Researcher: The target is an acyl-CoA thioesterase from Oscillospiraceae, and the binder is a nanobody, each numbered sequentially along the chain shown.
Target sequence: MVIYERTPFYYETDQMKIIHHSNYIRWFEEARVYYLEKVGIIFAEQEAKGIVCPVLTMNAQYRKMVHFGEPVEIETRLNLYNGLRYGFSYTVRNQKTGEICCTGESTHCFLNPEGNLMKVKKEYPEMHELLMKYLAEDAK
Starting nanobody: QVQLVESGGGLVQAEGSLRLSCLVSGDIKRNSYLGWYRQAPGKQREFVARILSDDSIKYADSVRGRFTISKDNSKKTLYLQMGSLQPEDTAVYYCRLIDGDDYWGQGTQVTVSS
The structures and binding effects discussed here are all computed, and no experiment has tested them. The first mutant carries D to F at position 102, in CDR3. How does it fare?

Modeller: Its predicted affinity decreases sharply, so the starting design remains the current lead. There, the binder's D102 forms a salt bridge with the target's R93. Phenylalanine has no charge to offer that arginine, which probably explains the loss, and the model no longer settles on a credible way of binding.

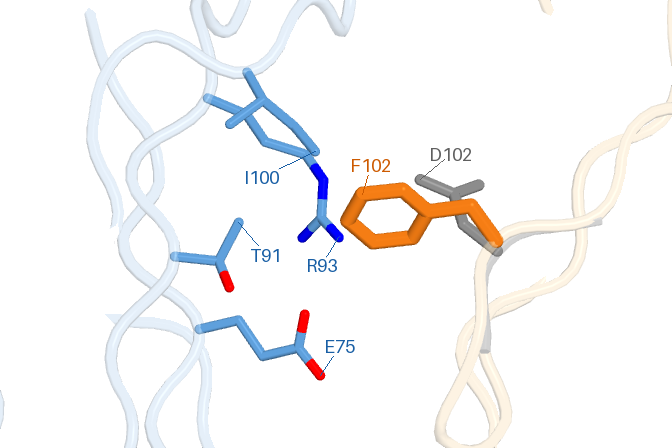
D102F laid onto the earlier design's pose, with the old side chain in gray, the new one in orange and target residues E75, T91, R93 and I100 in blue. Throughout, dashed lines are the polar contacts of just the one model drawn; a bond that most other predictions lack is treated as absent in the text.

Researcher: What about D to G at position 54, in CDR2?

Modeller: This mutant ranks far worse and is not kept. D54 has no lasting contact with the target in the current lead, yet with glycine the predicted pose becomes unreliable. The contacts don't explain so large a drop.

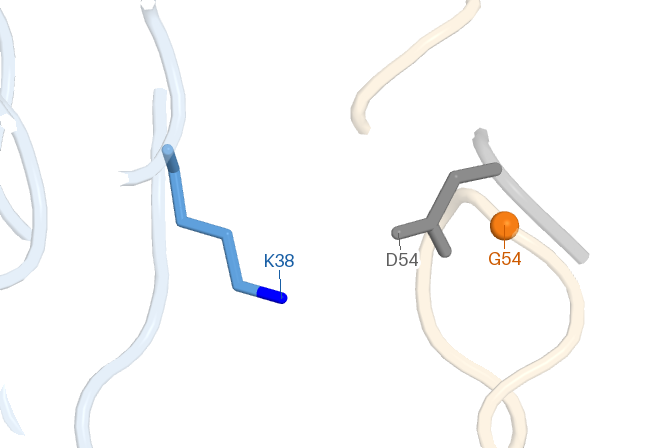
D54G, shown with target residue K38.

Researcher: And G to S at position 100, in CDR3?

Modeller: It is a poorer predicted binder, though the fall is less severe, and the lead is unchanged. G100 only grazes the target's E75, R77 and K140. With serine there, no dependable pose emerges, and such light contacts don't tell us why.

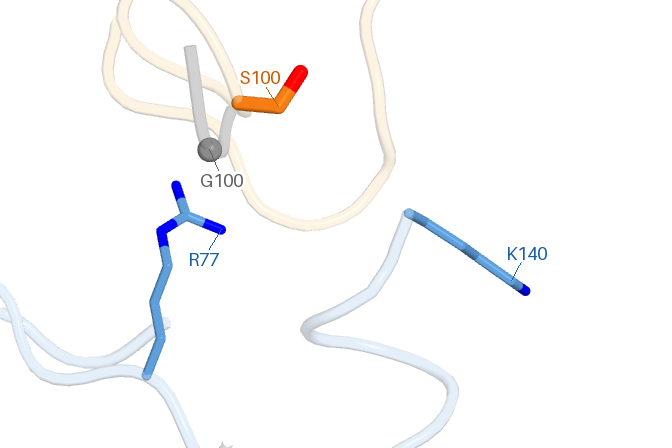
G100S, shown with target residues R77 and K140.

Researcher: Back to position 102, this time D to W.

Modeller: The change is expected to reduce affinity greatly, so D102 stays. The salt bridge to the target's R93 is again what the lead stands to lose. Tryptophan is large and aromatic but uncharged, so it likely cannot replace the acid, and the modelled binding mode is lost.

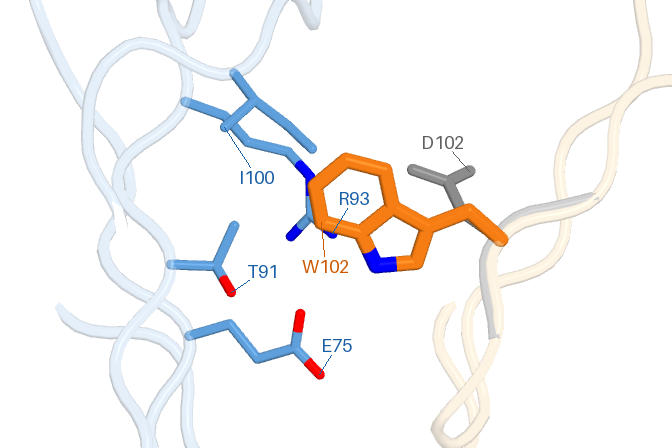
D102W laid onto the earlier design's pose, with target residues E75, T91, R93 and I100.

Researcher: Does K to N at position 58, in CDR2, do anything useful?

Modeller: No, it is predicted to destabilize the complex strongly, and K58 is retained. That lysine forms a salt bridge with the target's E5 and also lies against E5 and Q95. Asparagine is shorter and neutral, so the loss of charge pairing is a likely cause. The model finds no trustworthy arrangement for this mutant.

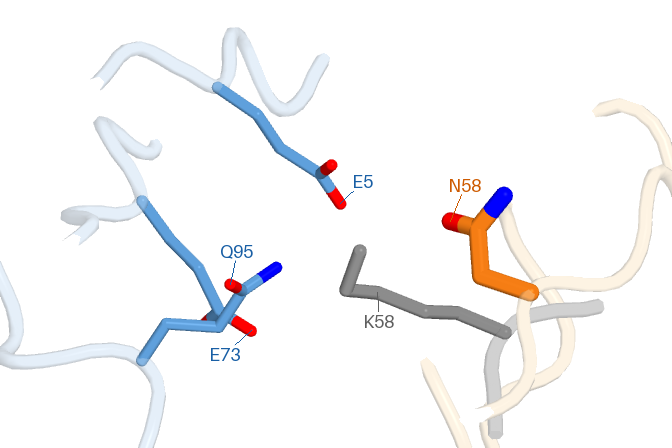
K58N, shown with target residues E5, E73 and Q95.

Researcher: Next is Y to L at position 33, in CDR1.

Modeller: Predicted affinity falls steeply, and the lead keeps its tyrosine. Y33 rests against the target's M1. Leucine is still greasy but lacks the aromatic ring and hydroxyl, so greasiness alone is probably not enough here. The mutant's pose cannot be relied on.

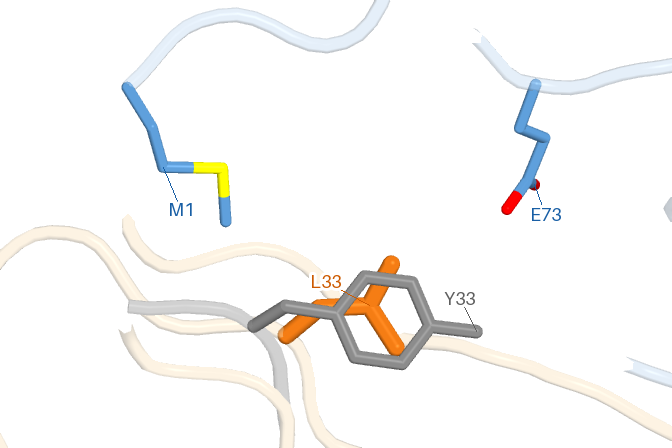
Y33L, shown with target residues M1 and E73.

Researcher: How about R to H at position 50, in CDR2?

Modeller: It ranks much worse, leaving the current lead in place. R50 forms a salt bridge with the target's E5. Histidine is smaller and mostly uncharged at neutral pH, so it is likely a weaker partner for that acid. Confidence in the predicted complex collapses.

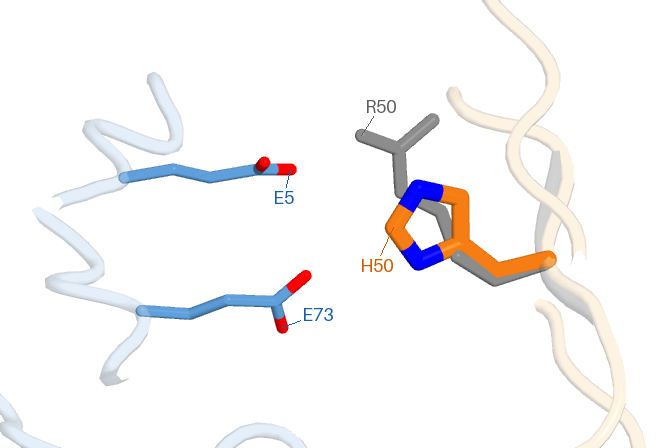
R50H laid onto the earlier design's pose, with target residues E5 and E73.

Researcher: Then I to K at position 98, in CDR3?

Modeller: A far poorer predicted binder, so I98 stays. The isoleucine lies against the target's R93. Lysine would put a second positive charge beside that arginine, and repulsion is a plausible reason that no convincing pose is found.

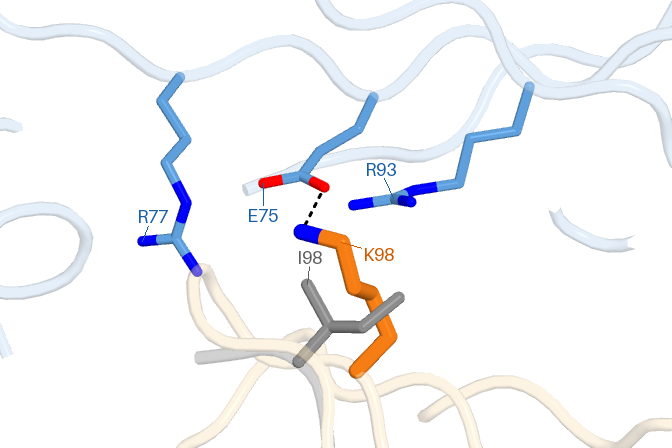
I98K, shown with target residues E75, R77 and R93.

Researcher: Position 99, also in CDR3, goes from D to K. What happens?

Modeller: Predicted affinity increases, and this mutant becomes the current lead. Position 99 itself hardly differs: K99 skims the target's R77, just as D99 does. The differences lie in CDR1. N31 gains a hydrogen bond to the backbone of the target's M1, while Y33 moves its packing from M1 to I3 and hydrogen-bonds to E73. K29 loses its packing on K140. How the lysine leads to this is not clear from the contacts.

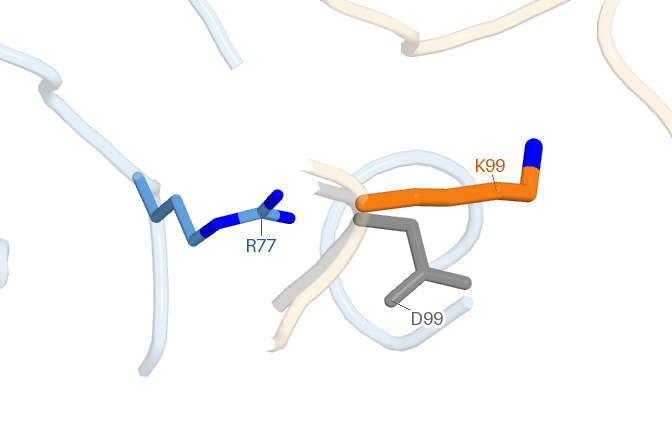
D99K, shown with target residue R77.

Researcher: With K99 in place, position 100 is changed again, now G to Q.

Modeller: This change is predicted to stabilize the complex further, so Q100 joins K99 in the current lead. Glycine touches the target's R77 and K140 only lightly; glutamine reaches R77, D138, A139 and K140, still lightly. Elsewhere, N31 gains a hydrogen bond to the backbone of K140 and the backbone of K99 gains one to R77, while Y33 loses its bond to E73. A longer, polar side chain may simply have more to touch here.

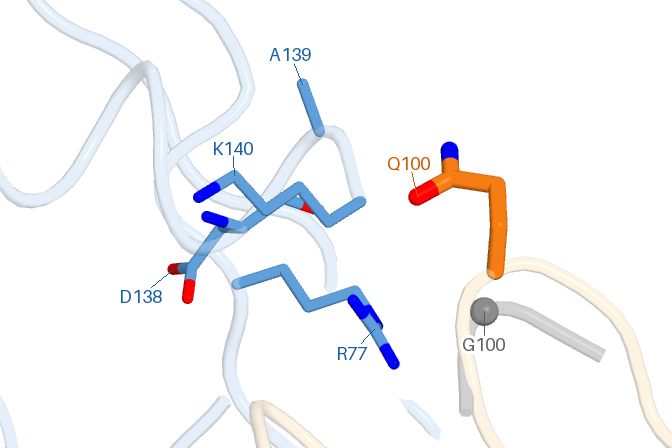
G100Q, shown with target residues R77, D138, A139 and K140.

Researcher: Does the new lead tolerate Y to V at position 33?

Modeller: It ranks far worse, and Y33 is kept. In this lead the tyrosine makes only slight contact with the target's M1 and E73, yet the valine mutant has no believable pose. Like leucine, valine has neither ring nor hydroxyl, which is the likeliest common thread.

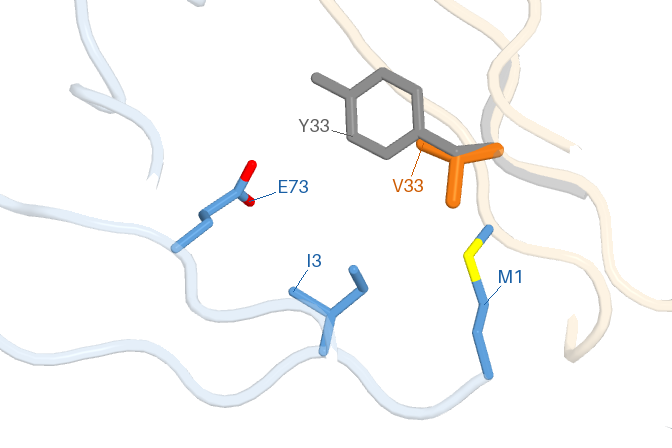
Y33V laid onto the earlier design's pose, with target residues M1, I3 and E73.

Researcher: Position 102 once more: D to N, a much closer match in size.

Modeller: Even so, predicted affinity drops heavily, and the lead is unchanged. The salt bridge to the target's R93 disappears, and N102 finds no lasting contact of its own. N31 now packs on M1, but that evidently doesn't compensate. Since asparagine is nearly the same size as aspartate, the negative charge itself is probably what matters.

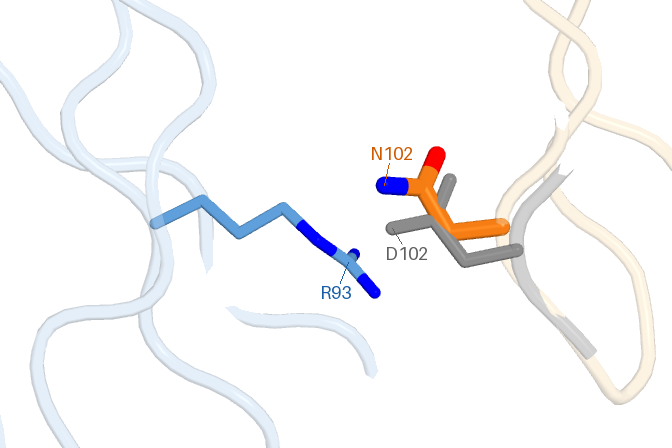
D102N, shown with target residue R93.

Researcher: And N to D at position 31, in CDR1?

Modeller: The change is expected to reduce affinity by a wide margin, so N31 remains. Its side chain hydrogen-bonds to the backbone of the target's M1, E137 and K140. Aspartate would bring a negative charge close to the acidic E137, which is a plausible reason for the loss of any confident binding mode.

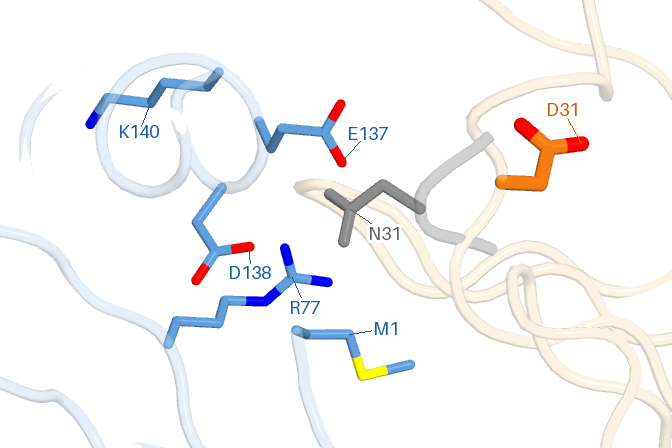
N31D, shown with target residues M1, R77, E137, D138 and K140.

Researcher: What if position 31 goes from N to F instead?

Modeller: That mutant is also a much poorer predicted binder, and the asparagine stays. The same three backbone hydrogen bonds are at stake, and phenylalanine's side chain can form none of them. That probably accounts for the failure to reach a stable predicted pose.

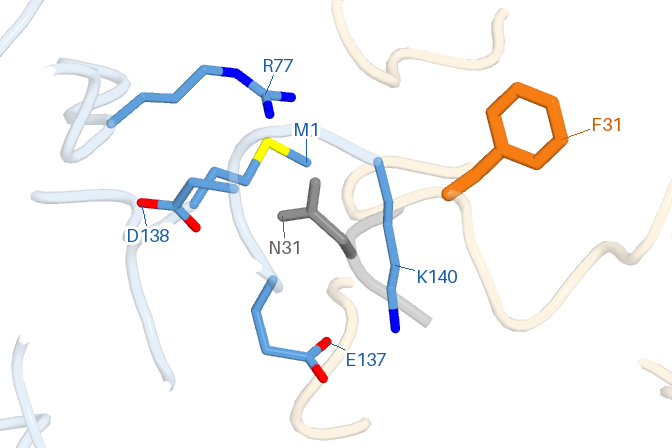
N31F laid onto the earlier design's pose, with target residues M1, R77, E137, D138 and K140.

Researcher: Is K99 itself needed? The next mutant has K to T there.

Modeller: It ranks far worse, so K99 is kept. The contacts give little clue why. The backbone hydrogen bond from position 99 to the target's R77 survives. K29 packs on K140, and N31 packs on M1 and bonds to D138, though N31 loses its bond to the backbone of K140. That single loss hardly seems to explain so large a drop.

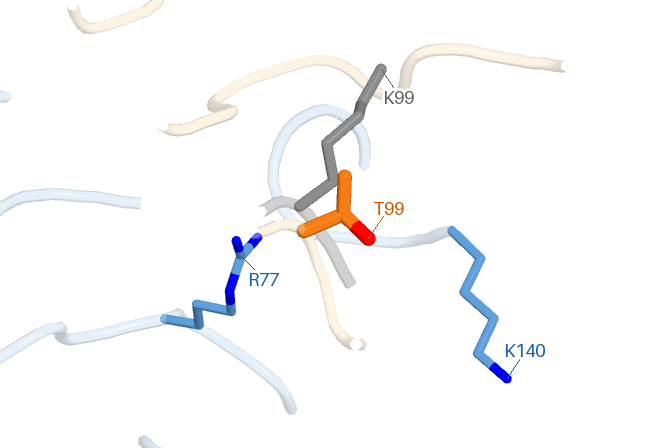
K99T, shown with target residues R77 and K140.

Researcher: Now Q to E at position 100.

Modeller: Predicted affinity stays about the same, so the current lead keeps Q100. E100 still brushes the target's R77, A139 and K140 but no longer D138, and K99 now packs on K140. A negative charge may suit the basic R77 and K140 but not the acidic D138, leaving little net effect.

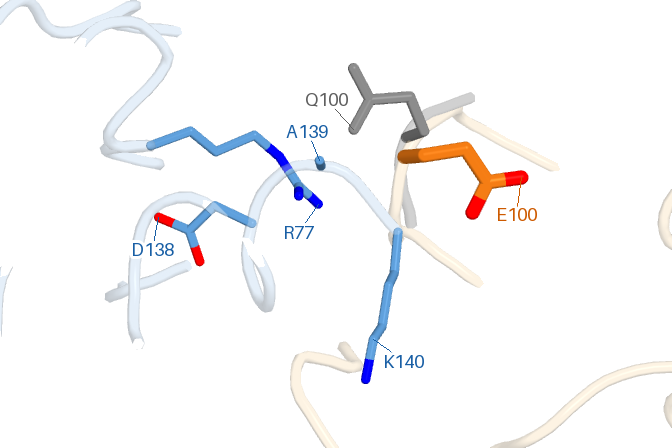
Q100E, shown with target residues R77, D138, A139 and K140.

Researcher: And R to V at position 30, in CDR1?

Modeller: This mutant is a better predicted binder and takes over as the current lead. R30 sits near the target's K140, positive beside positive; V30 only skims that lysine. Removing the repulsion is a likely benefit. Y33 also regains its hydrogen bond to E73 and packs on it, and the backbones of Q100 and K140 now bond to each other.

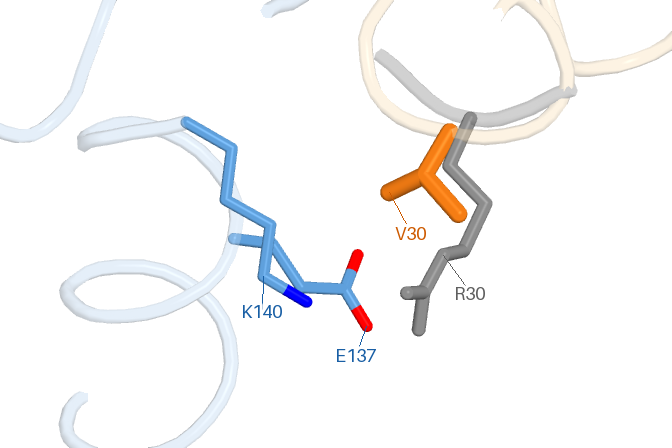
R30V, shown with target residues E137 and K140.

Researcher: So where does that leave the design?

Modeller: The last lead is the overall best. It carries D99K, G100Q and R30V, and ranks far better than the starting design.
Final nanobody: QVQLVESGGGLVQAEGSLRLSCLVSGDIKVNSYLGWYRQAPGKQREFVARILSDDSIKYADSVRGRFTISKDNSKKTLYLQMGSLQPEDTAVYYCRLIKQDDYWGQGTQVTVSS

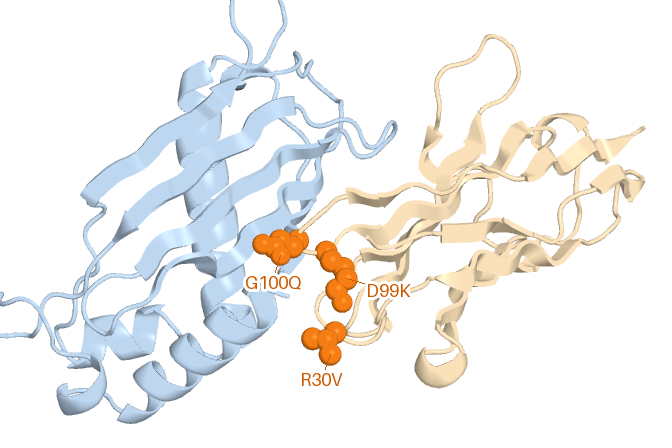
The whole final complex, with the target in pale blue, the binder in pale orange and the side chains that differ from the start as orange spheres.

Researcher: What does this target want from a binder, then?

Modeller: The predictions favor charges matched to their partners. Position 102 needs an acid for the target's R93: F, W and N all rank far worse. Positions 50 and 58 need basic side chains for E5, since H and N respectively fail there.

Position 33 favors tyrosine, which meets M1, I3 and E73 in the final model; L and V both fall short. Position 31 wants a neutral, polar asparagine to bond with the backbone of M1, E137 and K140, neither acidic nor greasy. Position 98 favors isoleucine over a lysine facing R93.

Around K140, valine is predicted to beat arginine at position 30. At position 100, Q and E rank alike and Q beats G, while S ranks below G in the starting design. Lysine at 99 outranks both D and T, though the contacts don't show why. D54 is also worth keeping: it pairs with K38 in the final model, but that pairing is absent from the start, so the reason remains uncertain.

Above all, avoid placing positive charge against R93 or K140, negative charge beside E137, or a neutral side chain where a salt bridge is needed.